Q: How does this starting nanobody sit on its target, an HPt domain-containing protein from Moritella?

Target: MESTIINESVFSQLLVDVGEEMLPALVAVFNEETTERISDLQNLMVNIDNNKVAQSCHSIKSSAGTYGALIVQQHAEELEVMAKSNSTGEVQLKLPLLISSLQDAINALALRCD

Starting nanobody: EVQLVESGGGLVKPGGSLRLSCAASGFTFSLFQMAWFRQAPGKEREFVSAINVKGNTYYADSVKGRFTISRDNAKNSLYLQMNSLRAEDTAVYYCARGATPFGGVAERDFEYWGQGTLVTVSS

Co-folded model of the target and the binder:
Amino acid sequence: MESTIINESVFSQLLVDVGEEMLPALVAVFNEETTERISDLQNLMVNIDNNKVAQSCHSIKSSAGTYGALIVQQHAEELEVMAKSNSTGEVQLKLPLLISSLQDAINALALRCD
Amino acid sequence: EVQLVESGGGLVKPGGSLRLSCAASGFTFSLFQMAWFRQAPGKEREFVSAINVKGNTYYADSVKGRFTISRDNAKNSLYLQMNSLRAEDTAVYYCARGATPFGGVAERDFEYWGQGTLVTVSS
Repeated sequence: MESTIINESVFSQLLVDVGEEMLPALVAVFNEETTERISDLQNLMVNIDNNKVAQSCHSIKSSAGTYGALIVQQHAEELEVMAKSNSTGEVQLKLPLLISSLQDAINALALRCD
Repeated sequence: EVQLVESGGGLVKPGGSLRLSCAASGFTFSLFQMAWFRQAPGKEREFVSAINVKGNTYYADSVKGRFTISRDNAKNSLYLQMNSLRAEDTAVYYCARGATPFGGVAERDFEYWGQGTLVTVSS
């Protein structure tokens, strides 16, 4: 099974729901919010706080699902479970994977505004 | 930075009305689901009402028909019109911003919170 960085069916429905004229604003909001989430996760890598990781992953999972970033959603779900289990070593190892997938989603959505 | 500032709380007699406001800044207000929650003394914070980007509204059963949520995207403001107030509506009311334009209405679905405004309904 292969997946794209952004699922077209999910993203198209989001555009219908918010209004297609809102595409530039929607992409800008995703970029701004996701960049901030990446910064928060990078800070958490320095000193893991499992409660904060779990909350951040919950928010990322919800945002990713809304925008169709299904690989991000999967990574966020897995990491949220690990953080809730206080599996700090696994959280430390998996945070870079989530961050990388978030950066990929930013880049993929940015192409839609050109 | 994201900021949410509630106002409009106060003391009101049962059956009365109040209108709460929430001034938002630091984000594109029109692209986020917004909500009101409340917390009575000694109780957990509970959902009151939400409004998404499309304008769909949701209400807790306990307030349905008495409370009306609205938003003014041009003013970056969220409102809660509370009518037919009862003693059990006494609580601190919080404005909250969701992570997405649409989403669930559980407490964990909201990332940013105001400091709250106190509503007291008393004879």

A: It lies across the target's helices. Its CDR1 covers a hydrophobic patch around target Leu26 and Val29, CDR2 reaches target Asp17, and CDR3 spans target Glu33, Arg37 and His58. Numbering is sequential along each chain, with no antibody scheme. Every structure and every effect on binding here is computed, not measured.

Q: What does R108E/E111D do?

A: Binder Arg108 hydrogen-bonds to target Gln55 and His58, while binder Glu111 forms a salt bridge with target Arg37 and a hydrogen bond with Ser59. The variant scores far below the start and cannot be placed reliably. Aspartate may be too short to reach those partners.

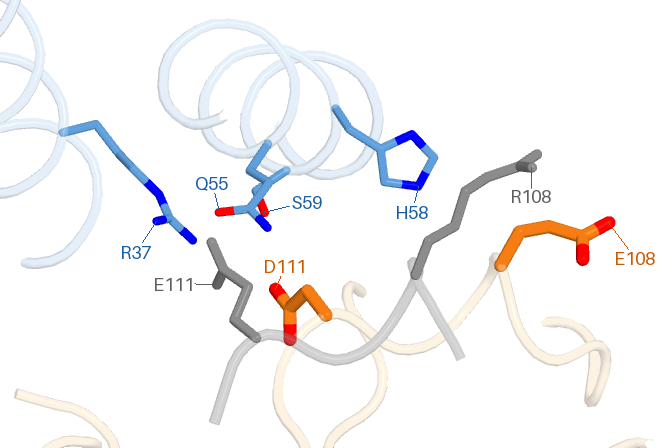
R108E/E111D near target Arg37, Gln55, His58 and Ser59, with old side chains gray, new ones orange and target residues blue. In every panel, a dashed line is a polar contact in that particular model; the text counts only contacts that most of the models share.

Q: And T28F/R108Q?

A: Binder Thr28 only grazes target Val29, and Arg108 holds target Gln55 and His58. The variant scores level with the start, which remains the incumbent. Phe28 rests on target Val29, and Gln108 lies against His58 without the hydrogen bonds, suggesting that they are dispensable or offset by the added packing.

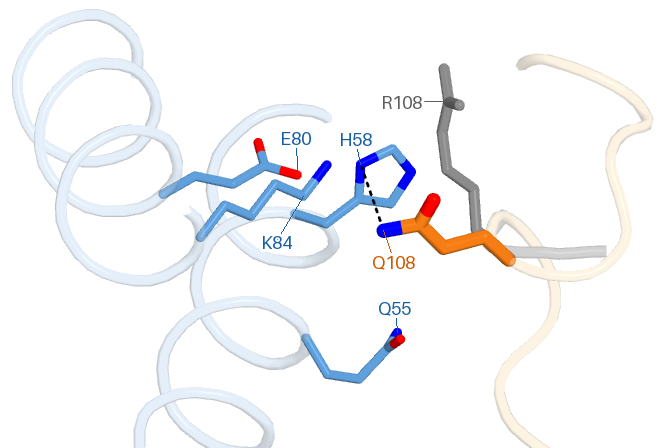
R108Q beside target Gln55, His58, Glu80 and Lys84.

Q: How does F102L/E111K fare?

A: Binder Phe102 touches target Leu14, Asp17 and Val18, and Glu111 pairs with target Arg37. This variant underperforms heavily in silico, with no dependable pose. Lysine would plausibly repel Arg37, though losing the aromatic ring may also matter.

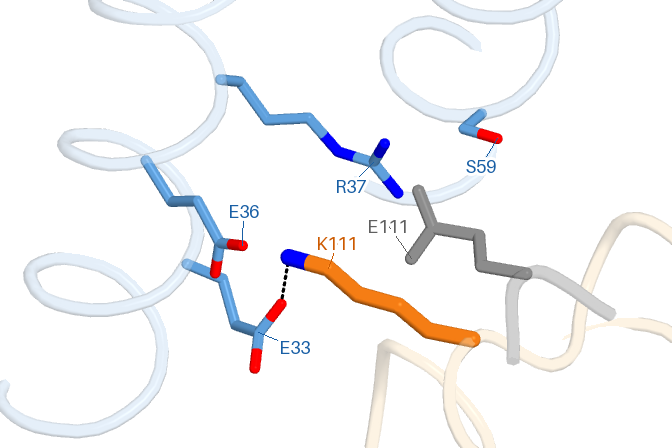
E111K among target Glu33, Glu36, Arg37 and Ser59.

Q: What about A99P/R108E?

A: Binder Ala99 brushes target Arg37, and Arg108 bonds to target Gln55 and His58. The pair outperforms the start in silico and becomes the incumbent. Pro99 sits against target Ser59 and Glu108 against His58, while binder Phe102 leaves target Val18. Proline may steady the loop. Since R108E is tolerated here, E111D looks the likelier cause of the earlier drop.

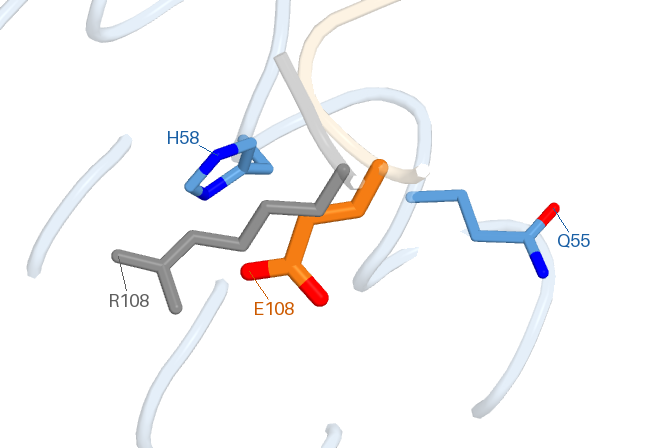
R108E beside target Gln55 and His58.

Q: What happens with L31F/T100A?

A: Binder Leu31 now touches target Val18, Met22, Ala25 and Leu26, and Thr100 meets target Ser63 and Thr66. The variant scores above the incumbent, so both changes carry forward. Both positions keep their partners, and Phe31 also reaches target Val29. The larger ring probably fills the patch better, though neither change is tested alone. Binder Arg97 also ends up near the like-charged target Arg37.

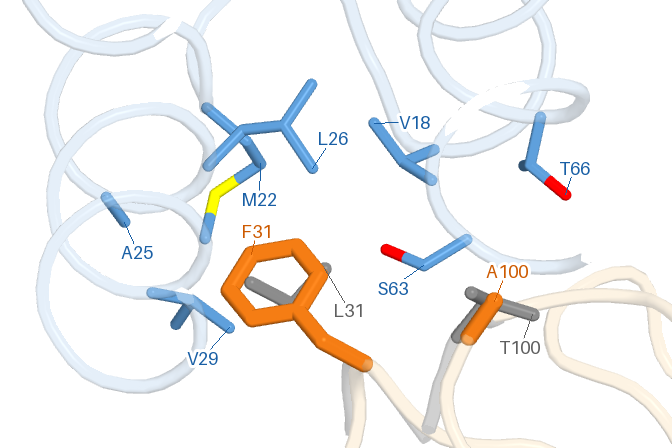
L31F/T100A with target Val18, Met22, Ala25, Leu26, Val29, Ser63 and Thr66.

Q: And F31L/F32R?

A: Binder Phe31 covers that patch, and Phe32 leans on target Val29 and Glu33. The result falls far below the incumbent, and its placement is uncertain. Leucine works at 31 in earlier designs, so suspicion falls on putting a charged arginine against Val29.

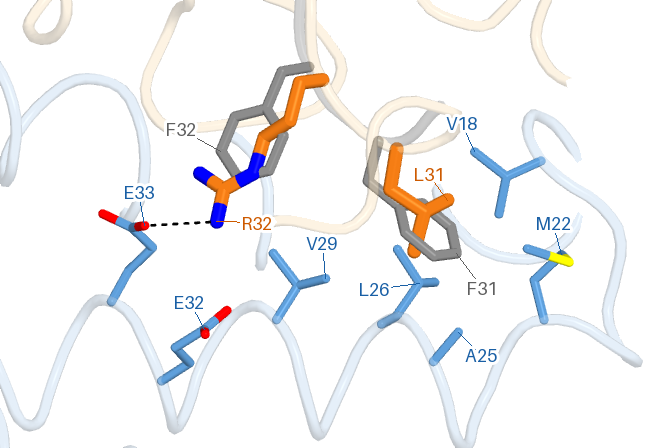
F31L/F32R with target Val18, Met22, Leu26, Val29 and Glu33.

Q: What does P99S/G103T do?

A: Binder Pro99 rests on target Ser59, and Gly103 skims target Ser62. The variant underperforms the incumbent in silico. Ser99 keeps the contact and adds a backbone hydrogen bond to target Arg37, but Thr103 finds no lasting partner and binder Val53 slips off target Val18. Proline and glycine may both help shape this loop.

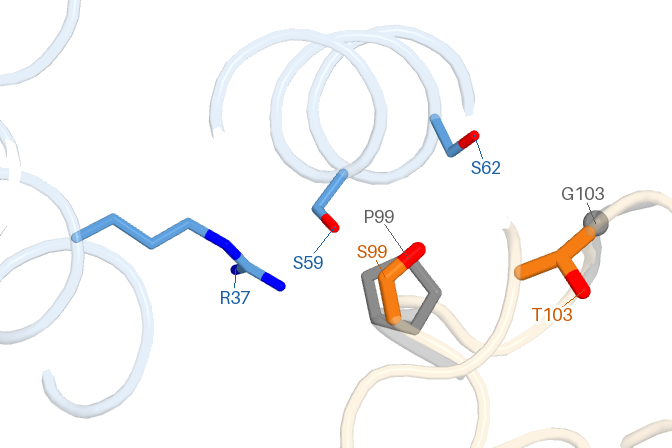
P99S/G103T near target Arg37, Ser59 and Ser62.

Q: How about S30I/G98S?

A: Neither binder Ser30 nor Gly98 touches the target consistently. This variant scores above the incumbent and replaces it. Ile30 just grazes target Met22, and Ser98 still has no stable partner. Binder Glu108 gains a backbone hydrogen bond to target His58, while Ala100 loses its packing on target Ser63 and Thr66. These contacts do not clearly explain the gain.

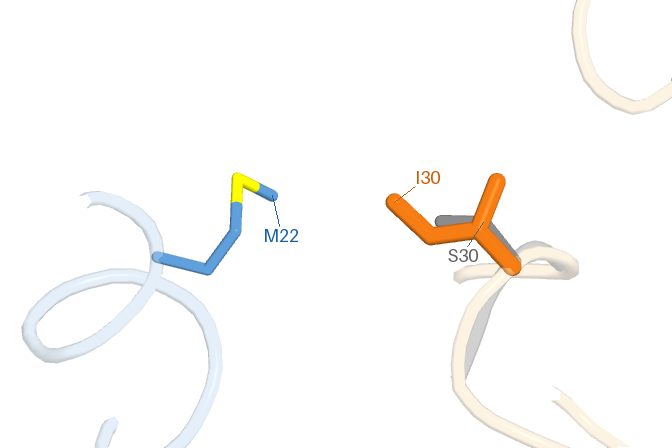
S30I beside target Met22.

Q: What comes of R97K/F102H?

A: Binder Arg97 forms a salt bridge with target Glu33, and Phe102 now lies on target Leu14 and Thr66. In silico, the pair underperforms by a wide margin. Lys97 hardly reaches Glu33, and His102 keeps only Thr66. Lysine may lack arginine's reach, and polar histidine probably suits a leucine neighbour less well.

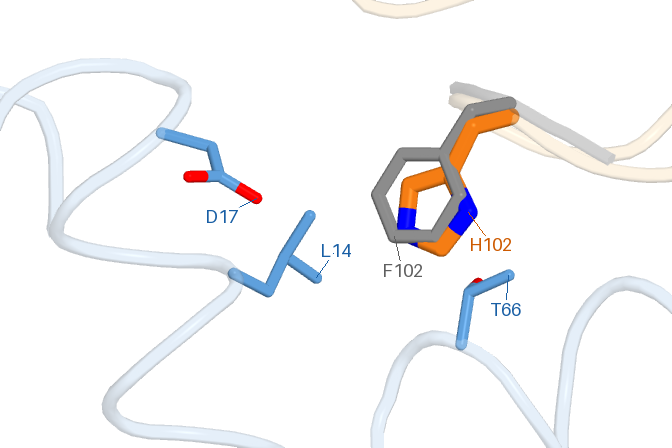
F102H with target Leu14, Asp17 and Thr66.

Q: And F32H/V53A?

A: Binder Phe32 contacts target Val29 and Glu33, while Val53 brushes target Val18. The variant scores below the incumbent. His32 hydrogen-bonds to Glu33 but gives up Val29, and Ala53 has no steady contact. Binder Arg97 loses its salt bridge, and binder Pro101 leaves target Leu14. The new hydrogen bond seems a poor trade for these losses.

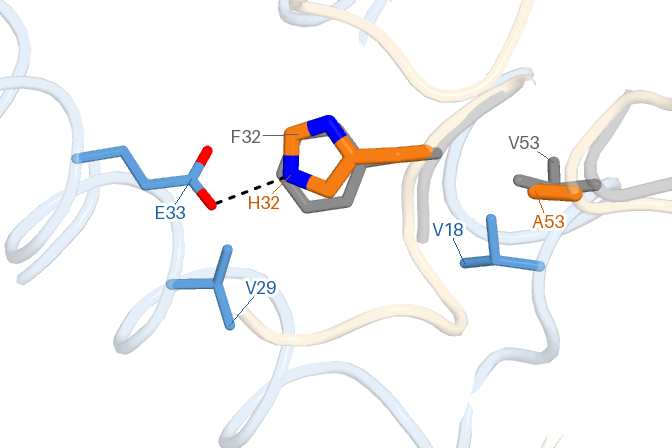
F32H/V53A with target Val18, Val29 and Glu33.

Q: How does F31Y/F32L fare?

A: Binder Phe31 spans the target patch from Val18 to Val29, with Phe32 on target Val29 and Glu33. This pair scores far below the incumbent. Tyr31 loses target Val18 and Met22, and Leu32 retains only Val29. CDR3 contacts rearrange, with binder Asp109 losing its hydrogen bond to target His58. Tyrosine's hydroxyl may fit badly on so nonpolar a surface.

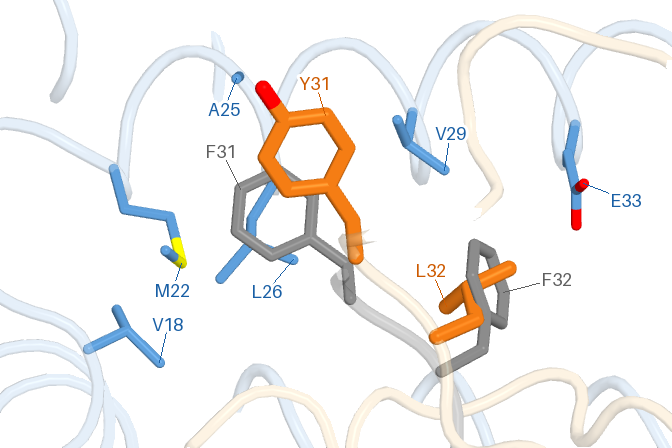
F31Y/F32L with target Val18, Met22, Leu26, Val29 and Glu33.

Q: What about K54R/R97Y?

A: Binder Lys54 and Arg97 form salt bridges with target Asp17 and Glu33, respectively. The variant underperforms sharply in silico, and no trustworthy pose emerges. Position 54 stays positive while 97 loses its charge, making R97Y the likelier cause.

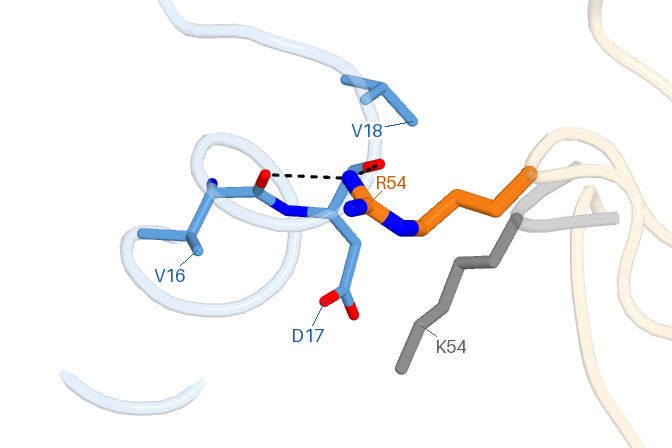
K54R beside target Val16, Asp17 and Val18.

Q: And F31H/R97K?

A: Binder Phe31 fills the hydrophobic patch, and Arg97 pairs with target Glu33. Changing both puts the variant far below the incumbent, without a reliable placement. A smaller, more polar ring and a shorter cation may weaken both sites at once.

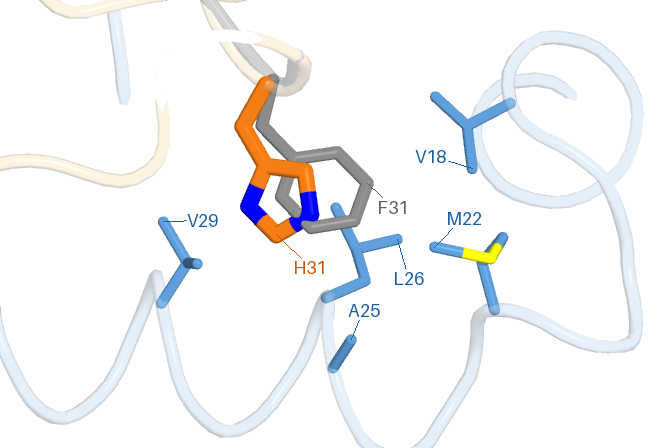
F31H, laid onto the earlier design's pose, with target Val18, Met22, Ala25, Leu26 and Val29.

Q: What does F31Y/R97L do?

A: It starts from the same contacts, binder Phe31 on the patch and Arg97 on target Glu33. The variant underperforms severely in silico, and its pose is unresolved. Leucine cannot form a salt bridge, which may compound the cost of burying a hydroxyl.

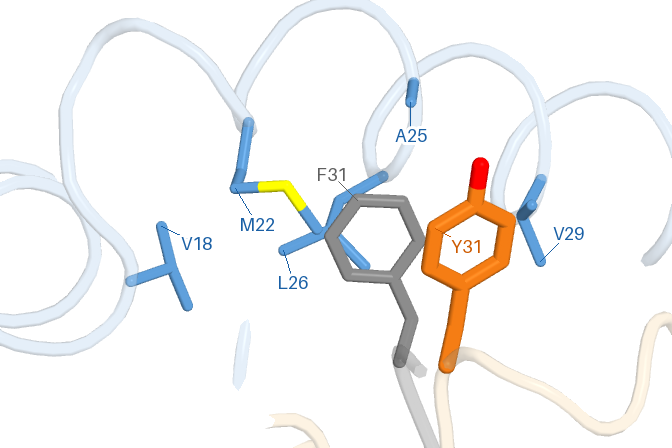
F31Y with target Val18, Met22, Ala25, Leu26 and Val29.

Q: How about F31Y/E108R?

A: Binder Phe31 occupies the patch, and Glu108 lies on target His58 with a backbone hydrogen bond. The variant scores far below the incumbent. Arg108 keeps those contacts and adds a salt bridge to target Glu80, albeit near the positive target Lys84. Tyr31 loses target Val18, and binder Pro101 shifts from target Leu14 to Leu26. Because the start tolerates Arg108, tyrosine is the stronger suspect.

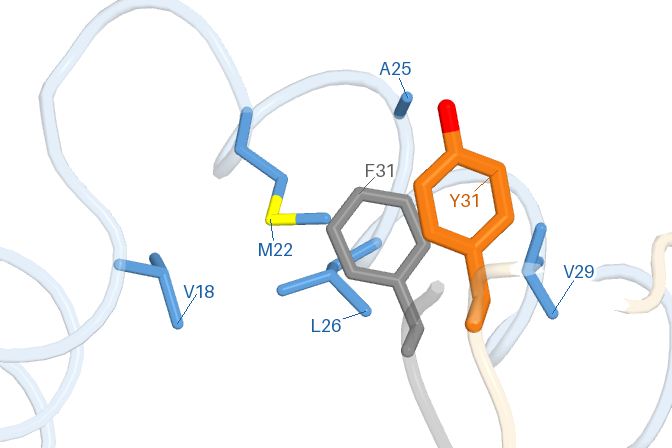
F31Y among target Val18, Met22, Ala25, Leu26 and Val29.

Q: What happens with T28Y/F31R?

A: Binder Thr28 now rests on target Val29, at the edge of the patch under Phe31. In silico, this variant greatly underperforms the incumbent. Tyr28 keeps Val29, but Arg31 loses target Val18 and Met22, and binder Asp109 no longer bonds to target His58. A charge is probably costly among these nonpolar side chains.

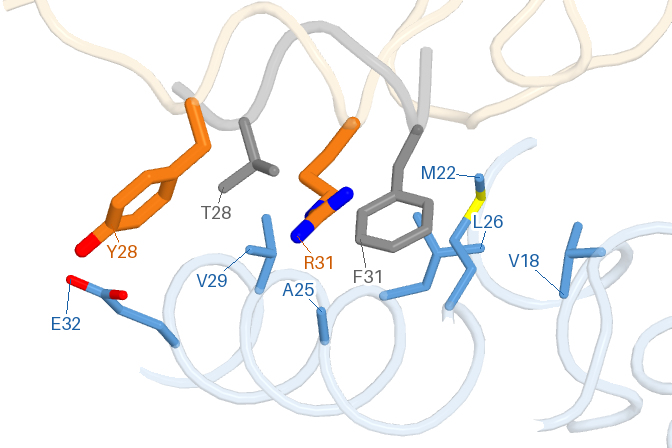
T28Y/F31R with target Val18, Met22, Leu26, Val29 and Glu32.

Q: And F31M/V53L?

A: Binder Phe31 reaches across to target Val18, which binder Val53 only skims. The variant scores below the incumbent. Leu53 settles onto Val18, but Met31 loses both that residue and target Met22, and binder Pro101 leaves target Leu14. Flexible methionine is suitably hydrophobic but seems to cover less than the ring does.

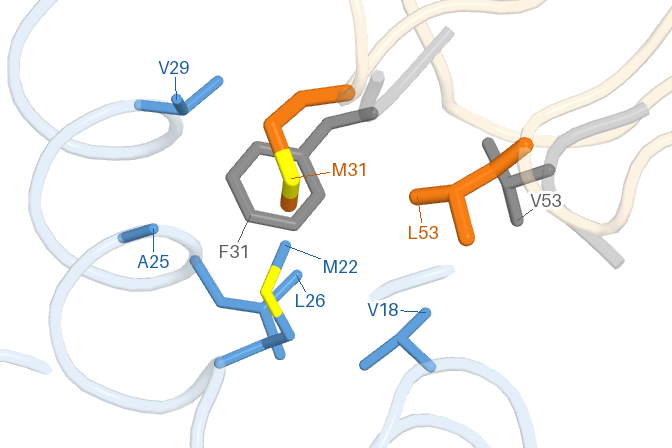
F31M/V53L with target Val18, Met22, Ala25, Leu26 and Val29.

Q: Which design comes out best overall?

A: The incumbent, carrying S30I/L31F/G98S/A99P/T100A/R108E, scores far above the start and has a confidently predicted interface.

Its sequence: EVQLVESGGGLVKPGGSLRLSCAASGFTFIFFQMAWFRQAPGKEREFVSAINVKGNTYYADSVKGRFTISRDNAKNSLYLQMNSLRAEDTAVYYCARSPAPFGGVAEEDFEYWGQGTLVTVSS

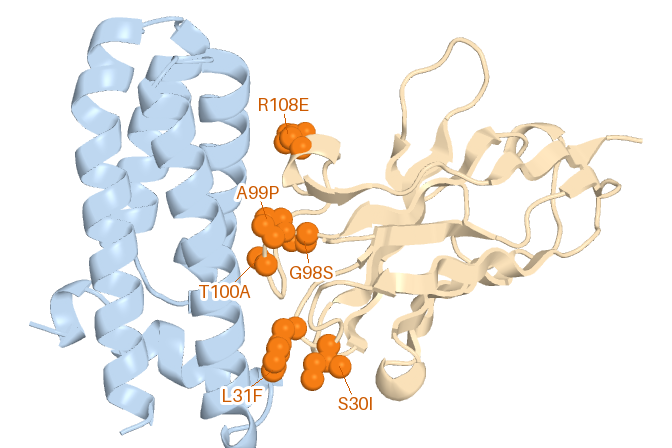
The final complex, with the target pale blue, the binder pale orange and side chains that differ from the start as orange spheres.

Q: What does this target want from a binder?

A: Since the changes come in pairs, individual roles are inferred. The predictions favor nonpolar aromatic rings in CDR1: Phe31 across target Val18, Met22, Ala25, Leu26 and Val29, and Phe32 on target Val29 and Glu33. Around them they favor complementary charges, with binder Arg97 facing target Glu33, Glu111 facing target Arg37, and Lys54 facing target Asp17.

In CDR3, the favored design sets Pro99 on target Ser59, Pro101 and Phe102 on target Leu14 and Thr66, and Glu108 and Asp109 on target His58, though position 108 appears tolerant. The predictions disfavor polar or charged groups at binder positions 31 and 32, even tyrosine's hydroxyl at 31. They also disfavor variants that replace Phe102, or that shorten, neutralize or reverse the charged side chains at 97 and 111.